Student: The target is a CENP-V/GFA domain-containing protein: MNATPDIVAAAQERSGGCLCGRIRFTVKGPAVYPHTCSCPHCQKLGGGPMMWWAGFAPDGVTWTNGVEPTWFETFPGEAKRGFCPDCGSRLAAIDSDVPELGIVVTALDNTSGADLVPVNQSFRDNNVRWLPQVPDTQKKSPVG

The starting minibinder is: MAILEVTYWRDEGSGYLTLEVRVGNDVAKAIGRDLESLEKALRRILRKGFKPVLQEPGRLVRINADNPEARRLLEKIAEALGFRVIE

This is the structural model for those sequences.
């Protein structure tokens, strides 16, 4: 039984940033709900068949160069996506009803953490036919 | 007519609630801390173009839910989007 990995992951700090280096950040603690998304917004914004997301506690996120992303509202008042206006890199997501800050996992300097492995693919019906689907490995328990 | 298979469960990895809507092999999942958060998340998923529902001719749906709260939520959303929920 593997009882300790979550505790070790909770102490972790990771760094990342945009392609040009203008926007840099650190995140603390474990990733929450690592997943890919193939929705039309992710495909158009990211320029590929999917984006790779993970959530981090917002009070553990620091914009270390003193420059925050520019935000584009994909749903006004509800959802926005952060990017570097100099190089276009997609960096972050904020949804009004989601407590975690979404981080584009490929913006992290090191993407090899076990807590970053996707557990789901959102909008798998919109994925391209030539790519395998990301497996659904979420662990479920009943509500109530 | 589209048949929505709705399941409502807790994601052990995050501790949050998950509302899963399945139409055949196509799945939309909303995750959040409560039903209000799930409603907002699911409405955004549908507005992004969850094609098995939004492109259904005649705008008729049947909802098969494993939880009465989840059923009511999906009925509310479907009707707000102009769908007719049938038995």
């Amino acid at each position: 039984m593997n009882a300790t990995p979550d505790i070790v992951a909770a102490a972790q700090e990771r760094s990342g940033g945009c392609l040009c280096g203008r926007i840099r950040f650190t995140v603390k603690g474990p990733a929450v709900y690592p997943h890919t998304c193939s929705c039309p917004h992710c495909q158009k914004l990211g320029g590929g068949p999917m984006m790779w997301w993970a959530g981090f506690a917002p009070d553990g996120v620091t914009w270390t160069n003193g420059v925050e992303p520019t935000w584009f509202e994909t749903f006004p008042g509800e959802a926005k996506r952060g990017f570097c206006p100099d190089c276009g890199s997609r960096l972050a997501a904020i949804d009004s009803d989601v407590p975690e800050l979404g981080i584009v996992v490929t913006a992290l300097d090191n993407t090899s953490g076990a807590d970053l492995v996707p557990v789901n693919q959102s909008f798998r019906d919109n994925n391209v036919r030539w790519l395998p689907q990301v497996p659904d490995t979420q662990k479920k328990s009943p509500v109530g | 007519m589209a048949i929505l298979e709705v399941t409502y469960w807790r994601d052990e990895g995050s501790g949050y609630l998950t509302l899963e809507v399945r139409v055949g092999n196509d799945v939309a999942k909303a995750i959040g801390r409560d039903l209000e958060s799930l409603e907002k998340a699911l409405r955004r998923i549908l507005r992004k173009g969850f094609k098995p529902v939004l492109q259904e001719p005649g705008r008729l749906v049947r909802i098969n839910a494993d939880n009465p709260e989840a059923r009511r939520l999906l009925e509310k959303i479907a009707e707000a989007l102009g769908f007719r929920v049938i038995e």

Tutor: All structures and binding outcomes here are computed, and none is confirmed by measurement.

Student: The binder's Arg10 pairs backbones with target Ser141. Would binding be better or worse after Arg10Gly?

Tutor: Worse, the prediction says. The binder sits differently, with Gly10 just grazing target Gln138. Flexible glycine may loosen the first strand.

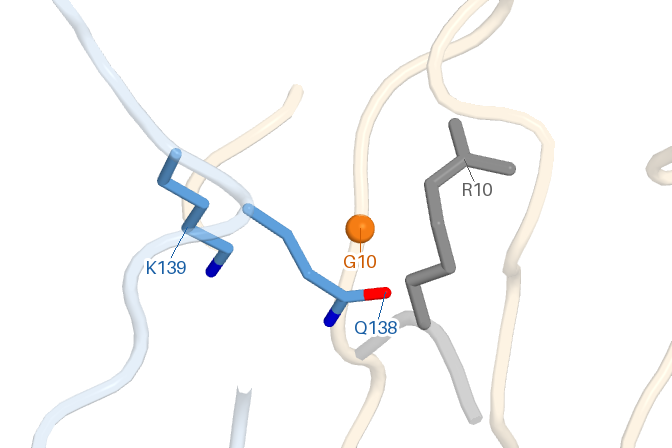
Arg10Gly near target Gln138 and Lys139, with the old side chain gray, the new orange and the target blue. Only one of the repeated predictions is pictured each time, with dashes for its possible hydrogen bonds; the text follows the consensus of the predictions, so the two can differ.

Student: Binder Glu12 lies along target Lys139 to Ser141, and Ser14 brushes target Val32. Does Glu12Leu + Ser14Val strengthen, weaken or preserve binding?

Tutor: Weakens it greatly, by this estimate. No reliable pose emerges; perhaps this loop needs polar residues.

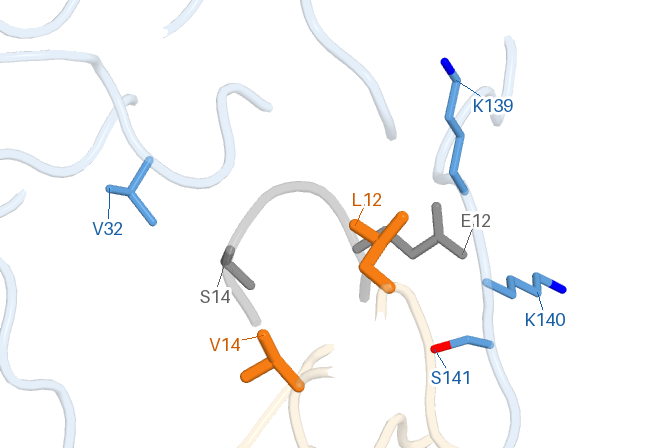
Glu12Leu + Ser14Val overlaid near target Val32 and Lys139 to Ser141.

Student: Arg44, in the binder's first helix, touches target Phe75 and forms salt bridges with Glu78, Asp95 and Asp97. Would skipping Arg44Lys mean missing a better binder?

Tutor: No, predicted binding is about the same. Lysine loses only the Glu78 bridge, so positive charge seems to do most of the work. Arg44 stays.

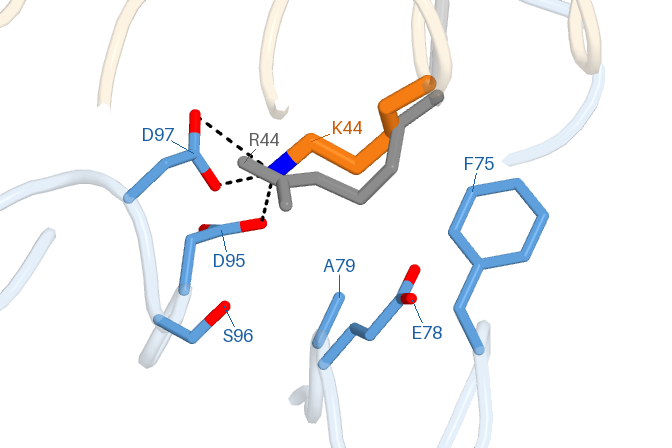
Arg44Lys near target Phe75, Glu78, Asp95 and Asp97.

Student: Binder Glu12 pairs backbones with target Lys139, and Asp26 sits near target Asp125. Does Glu12Asp + Asp26Thr make the association less stable?

Tutor: Yes, as modelled. Asp12 hydrogen-bonds to target Ser141 and Thr26 meets target Phe123, but the binder's Lys29, Arg44 and Ile45 lose contacts, which may outweigh that.

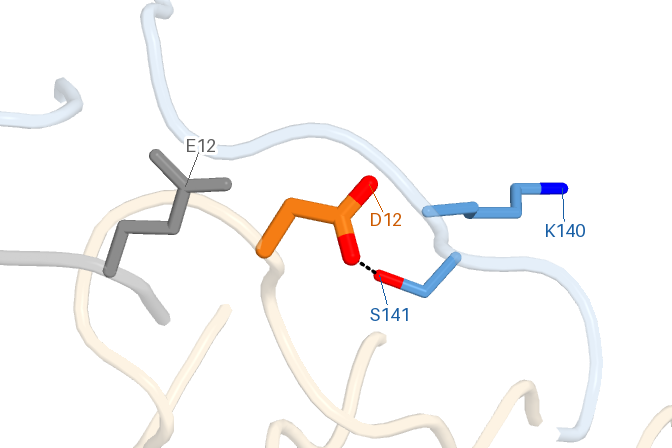
Glu12Asp near target Lys140 and Ser141.

Student: Binder Arg10 meets target Ser141; Lys29 reaches target Asn120, Asp136 and Gln138; Lys48 rests against target Cys39, His41, Phe75 and Phe123. Better or worse after Arg10Asn + Lys29Thr + Lys48Phe?

Tutor: Predicted to be worse. Asn10 keeps the backbone bond and Phe48 adds target Pro40, but Thr29 holds only Asn120. Losing the Asp136 salt bridge may contribute.

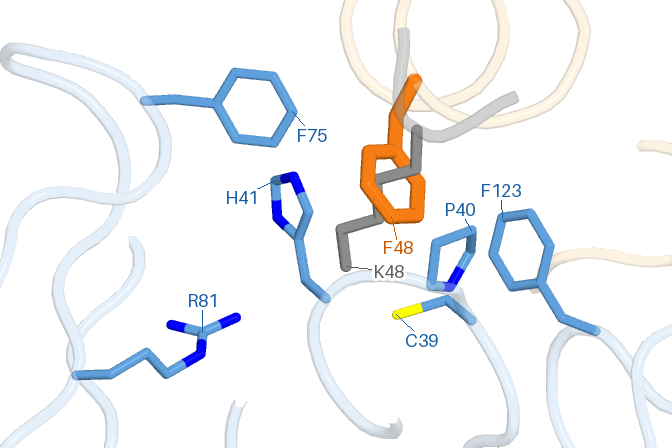
Lys48Phe near target Cys39, Pro40, His41, Phe75 and Phe123.

Student: What is your estimate for Glu12Asp alone, in the loop touching target Lys139 to Ser141?

Tutor: Much weaker computed binding, with no dependable pose. Charge is conserved, so glutamate's length probably matters. Asp26Thr apparently softened the damage earlier.

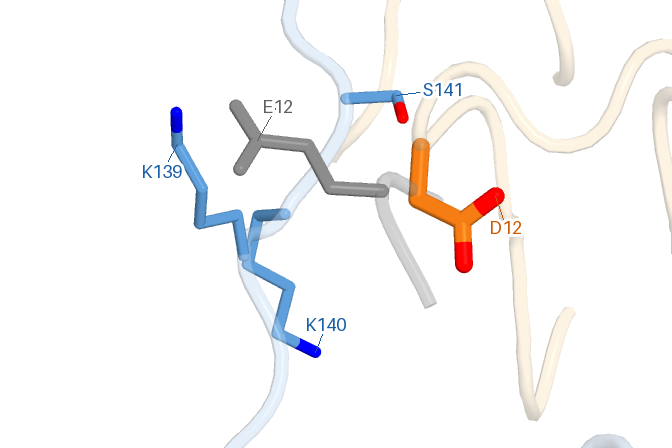
Glu12Asp near target Lys139, Lys140 and Ser141.

Student: Binder Asp11 hydrogen-bonds to target Gln138, Arg44 faces the target's acidic patch, and Phe50 has no steady partner. Would dropping Asp11His + Arg44Ile + Phe50His lose a better binder?

Tutor: No, predicted binding falls sharply and placement becomes uncertain. Removing Arg44's charge is a plausible cause, though it isn't isolated.

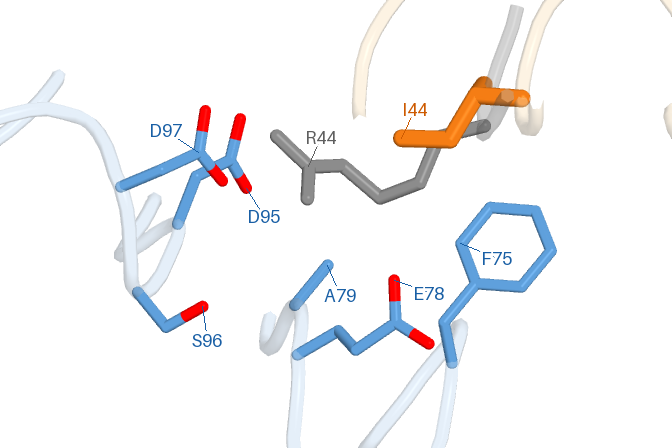
Arg44Ile overlaid near target Phe75, Glu78, Asp95 and Asp97.

Student: Binder Glu20 lies near target Asp136, while Ala41 makes no lasting contact. Does Glu20His + Ala41Tyr destabilize the association?

Tutor: Yes, severely in the model, leaving no trustworthy pose. Tyrosine might crowd the helix face, but no contacts confirm that.

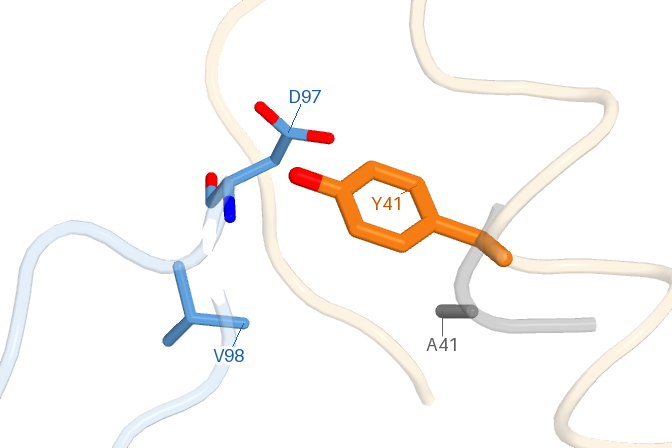
Ala41Tyr near target Asp97 and Val98.

Student: Binder Tyr16 hydrogen-bonds to target Glu100, Ile31 touches target Tyr33, and Lys48 sits near target Arg81. Better or worse after Tyr16Lys + Ile31Pro + Lys48Glu?

Tutor: Better, by prediction, and this becomes the working design. Lys16 meets target Val32, Pro31 keeps Tyr33, and Glu48 keeps target Phe123. Reversing the charge may relieve repulsion from Arg81, although target Asp95 is also close and no single change can take the credit.

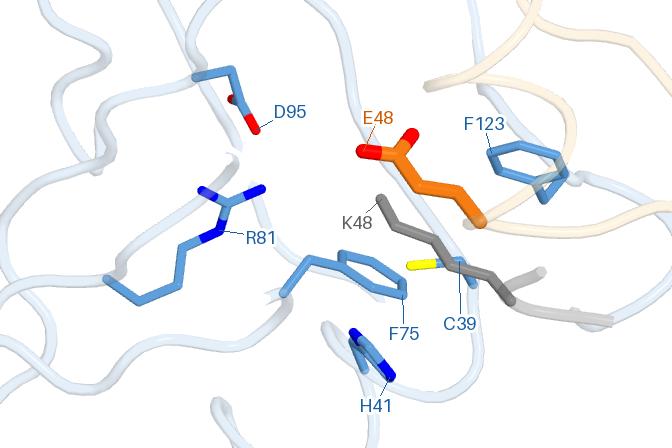
Lys48Glu near target Phe75, Arg81, Asp95 and Phe123.

Student: Binder Gly49 grazes target Phe123. Does Gly49Tyr strengthen, weaken or preserve binding?

Tutor: Weakens it greatly, by this estimate. Tyrosine reaches target Cys39, Arg81 and Phe123, but binder Asp26 loses its hydrogen bonds to the backbone of target Arg124 and Asp125. The added bulk may displace it.

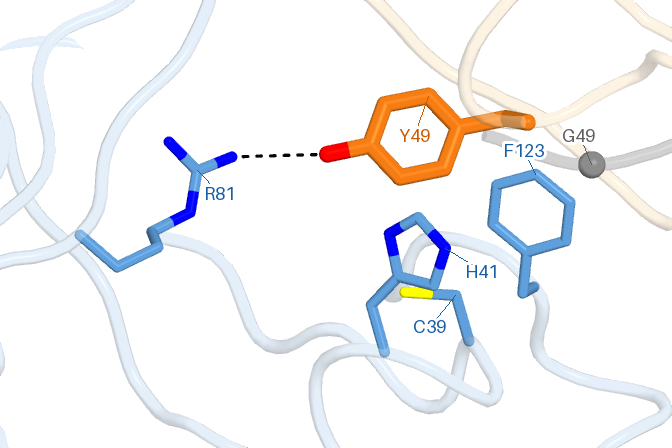
Gly49Tyr near target Cys39, His41, Arg81 and Phe123.

Student: In the binder's loops, Gly32 has no steady partner and Asp66 touches target Pro142. Would dropping Gly32Ile + Asp66Ser mean missing a better binder?

Tutor: Yes, it is predicted to bind better and becomes the working design. Both new residues only skim the target, so the benefit may be indirect: binder Arg33 and Ala41 settle against target Pro99 and Asp97, and binder Asn67 pairs backbones with target Val143.

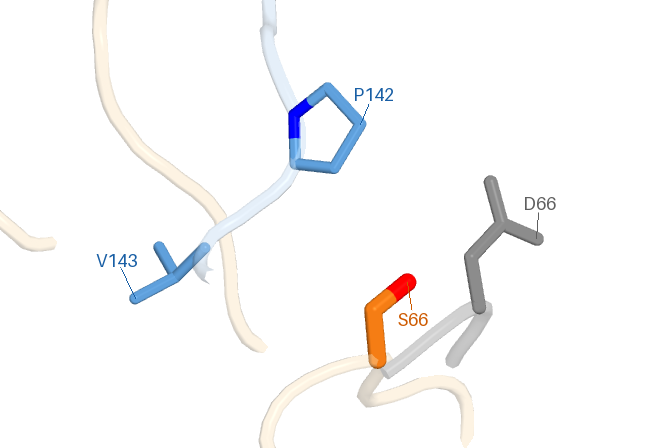
Asp66Ser near target Pro142 and Val143.

Student: Binder Lys29 now contacts target Tyr33, Asn120, Asp136 and Gln138. Does Lys29Arg make the association less stable?

Tutor: No, computed stability is similar. Arginine keeps those partners, though it approaches the target's positive Lys140. Either long, positive side chain seems to fit, and Lys29 stays.

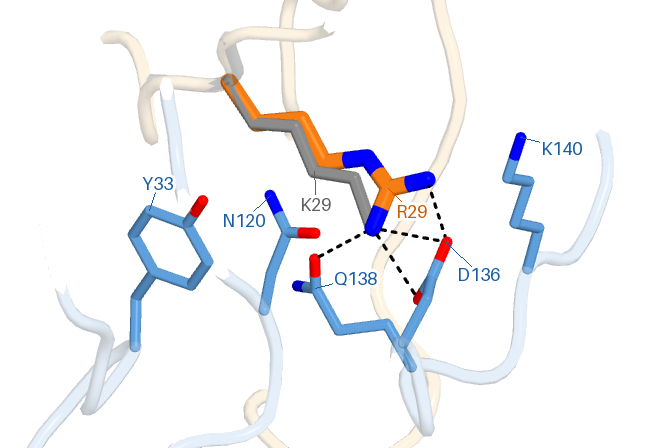
Lys29Arg near target Tyr33, Asn120, Asp136, Gln138 and Lys140.

Student: Binder Glu20 and Lys29 form salt bridges with target Lys140 and Asp136 respectively, and Arg33 grips the target backbone from Ser96 to Val98. Better or worse after Glu20His + Lys29Arg + Arg33Tyr?

Tutor: Far worse, as modelled. His20 loses the bridge, and Tyr33 trades the backbone bonds for target Glu100. Since Lys29Arg alone is tolerated, suspicion falls on the other two.

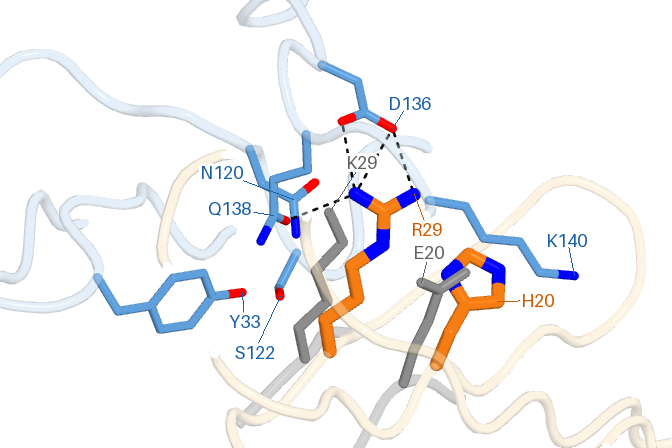
Glu20His + Lys29Arg near target Asn120, Asp136, Gln138 and Lys140.

Student: Binder Glu20 pairs with target Lys140, Pro31 touches target Tyr33, and Glu48 now bridges to target Arg81. Your estimate for Glu20Arg + Pro31Glu + Glu48Arg?

Tutor: Much weaker predicted binding. Arg20 finds the backbone of target Gly144, but both bridges vanish, while Glu31 and Arg48 face like charges at target Glu100 and Arg81. Mismatched charge is the likely problem.

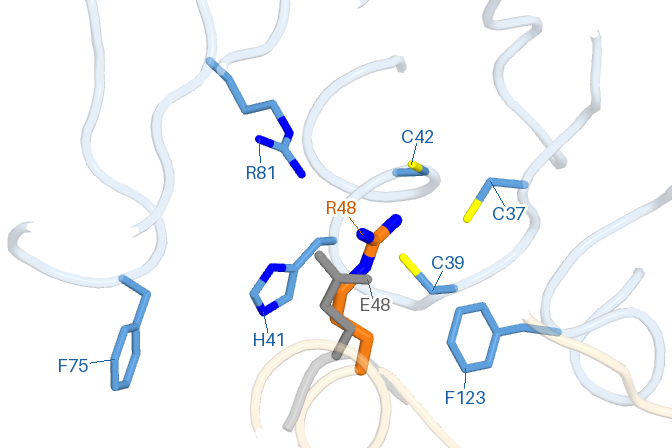
Glu48Arg near target Cys39, Phe75, Arg81 and Phe123.

Student: Binder Trp9 rests on target Gln138 and Lys140. Would skipping Trp9Arg cost a better binder?

Tutor: Yes, predicted binding improves, making this the working design. Arg9 lies along target Lys140 to Val143 and hydrogen-bonds to Ser141's backbone. Binder Tyr8 and Arg10 now pair backbones with target Gly144 and Pro142, suggesting a better alignment with the target's tail.

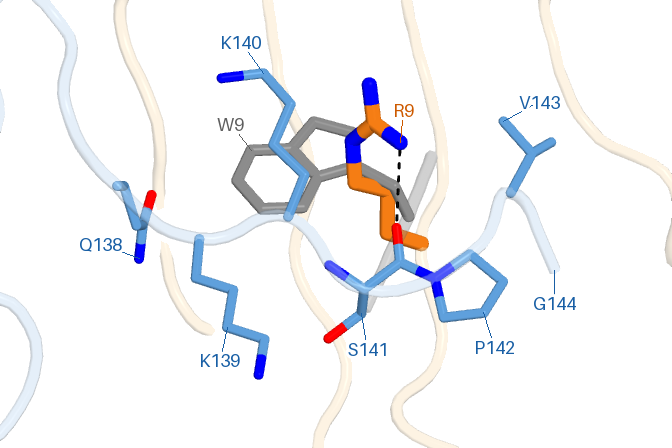
Trp9Arg beside target Gln138 to Gly144.

Student: Binder Arg9 and Arg10 hold that tail, while Lys40 skims target Glu78, Ser96 and Asp97. Does Arg9Met + Arg10Tyr + Lys40Thr destabilize the association?

Tutor: No, expected stability is about the same, so the working design stands. Met9 touches target Lys140, Tyr10 meets target Ser141 and Val143, and Thr40 rests against Glu78 and Asp97. The tail seems to accept more than one arrangement.

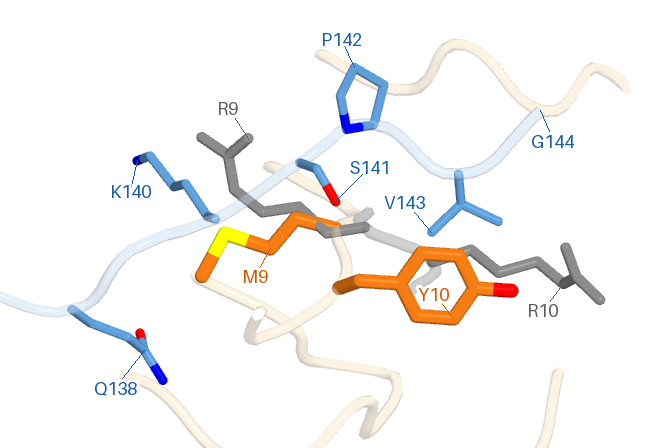
Arg9Met + Arg10Tyr near target Gln138 and Lys140 to Gly144.

Student: Binder Arg9 lines the tail, Arg33 holds target Ser96 to Pro99, and Phe50 now touches target Phe123. Better or worse after Arg9Pro + Arg33Lys + Phe50Asp?

Tutor: Far worse, by prediction, with no convincing pose. Proline could disrupt the strand, lysine offers fewer hydrogen bonds, and aspartate suits an aromatic neighbor poorly. Any of these might be responsible.

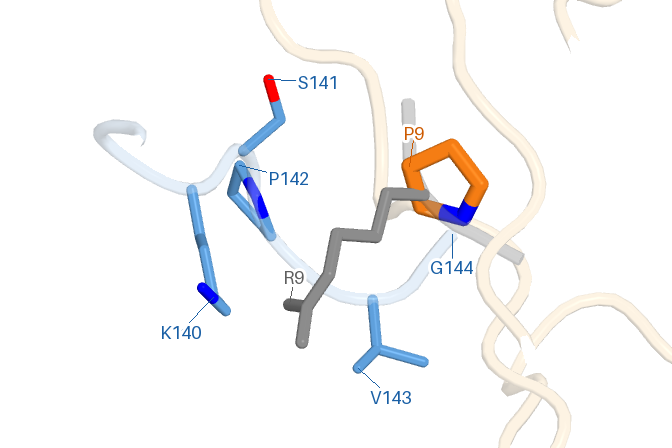
Arg9Pro overlaid beside target Lys140 to Gly144.

Student: Binder Arg44 bridges to target Asp95 and Asp97, Arg47 to target Glu78, and both touch target Phe75. Does Arg44Met + Arg47Ala strengthen, weaken or preserve binding?

Tutor: Weakens it greatly, by this estimate. The binder can't be placed reliably, probably because the acidic patch loses both positive partners.

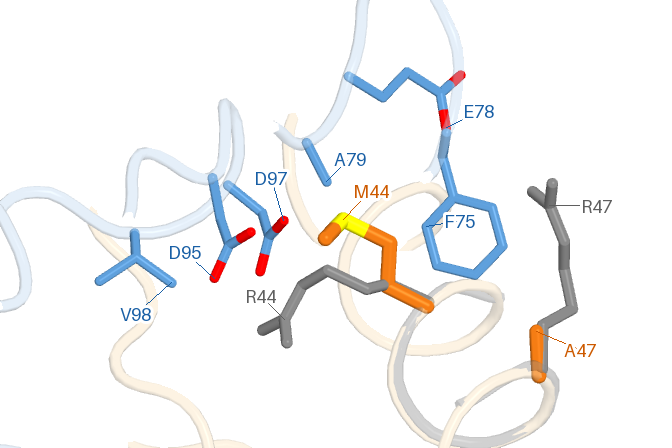
Arg44Met + Arg47Ala overlaid near target Phe75, Glu78, Asp95 and Asp97.

Student: Binder Ala30 brushes target Asp97 and Val98, Arg33 bonds to that same loop, and Arg9 holds the tail. Would dropping Arg9Lys + Ala30Lys + Arg33Ala mean missing a better binder?

Tutor: No, computed binding declines steeply, without a credible pose. Losing Arg33's side-chain bonds or crowding position 30 could explain it.

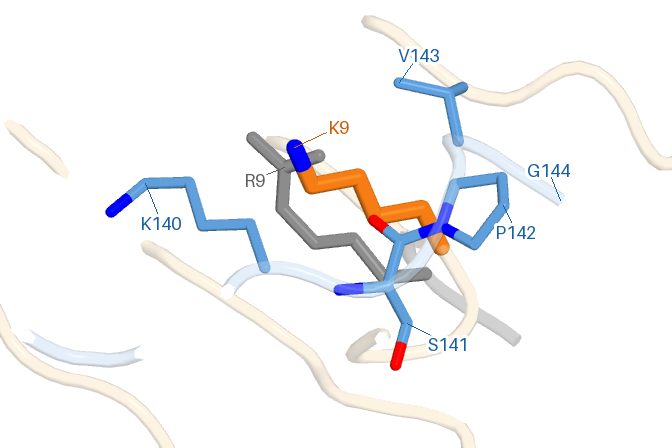
Arg9Lys overlaid beside target Lys140 to Gly144.

Student: Which design is best overall?

Tutor: The one carrying Trp9Arg + Tyr16Lys + Ile31Pro + Gly32Ile + Lys48Glu + Asp66Ser. Its interface is confidently modelled, and it is predicted to bind far better than the start: MAILEVTYRRDEGSGKLTLEVRVGNDVAKAPIRDLESLEKALRRILREGFKPVLQEPGRLVRINASNPEARRLLEKIAEALGFRVIE

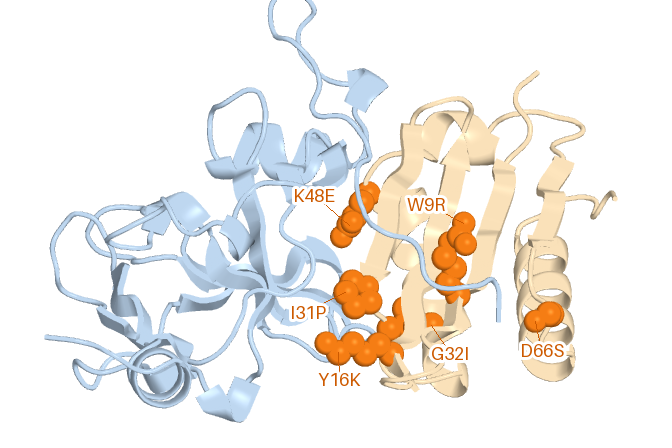
The final complex, with the target pale blue, the binder pale orange and changed side chains as orange spheres.

Student: What does this target want from a binder?

Tutor: The predictions favor positive side chains at binder positions 44 and 47, facing target Glu78, Asp95 and Asp97, and lysine or arginine at 29, facing target Asp136. Glutamates at 20 and 48 suit target Lys140 and Arg81, though neither is tested alone. Binder Arg33 and Asp26 supply hydrogen bonds to the target backbone, while the binder's nonpolar Ala28, Ile45 and Phe50 surround target Phe123. Binder residues 8 to 10, with arginine favored over tryptophan at 9, hold the target's tail together with Ser66 and Asn67.

The predictions argue against glycine at 10, a shorter side chain at 12 and bulk at 49. Less certainly, since the changes come in groups, they also disfavor proline at 9, replacing Arg33, stripping positive charge from 44 and 47, and setting like charges face to face.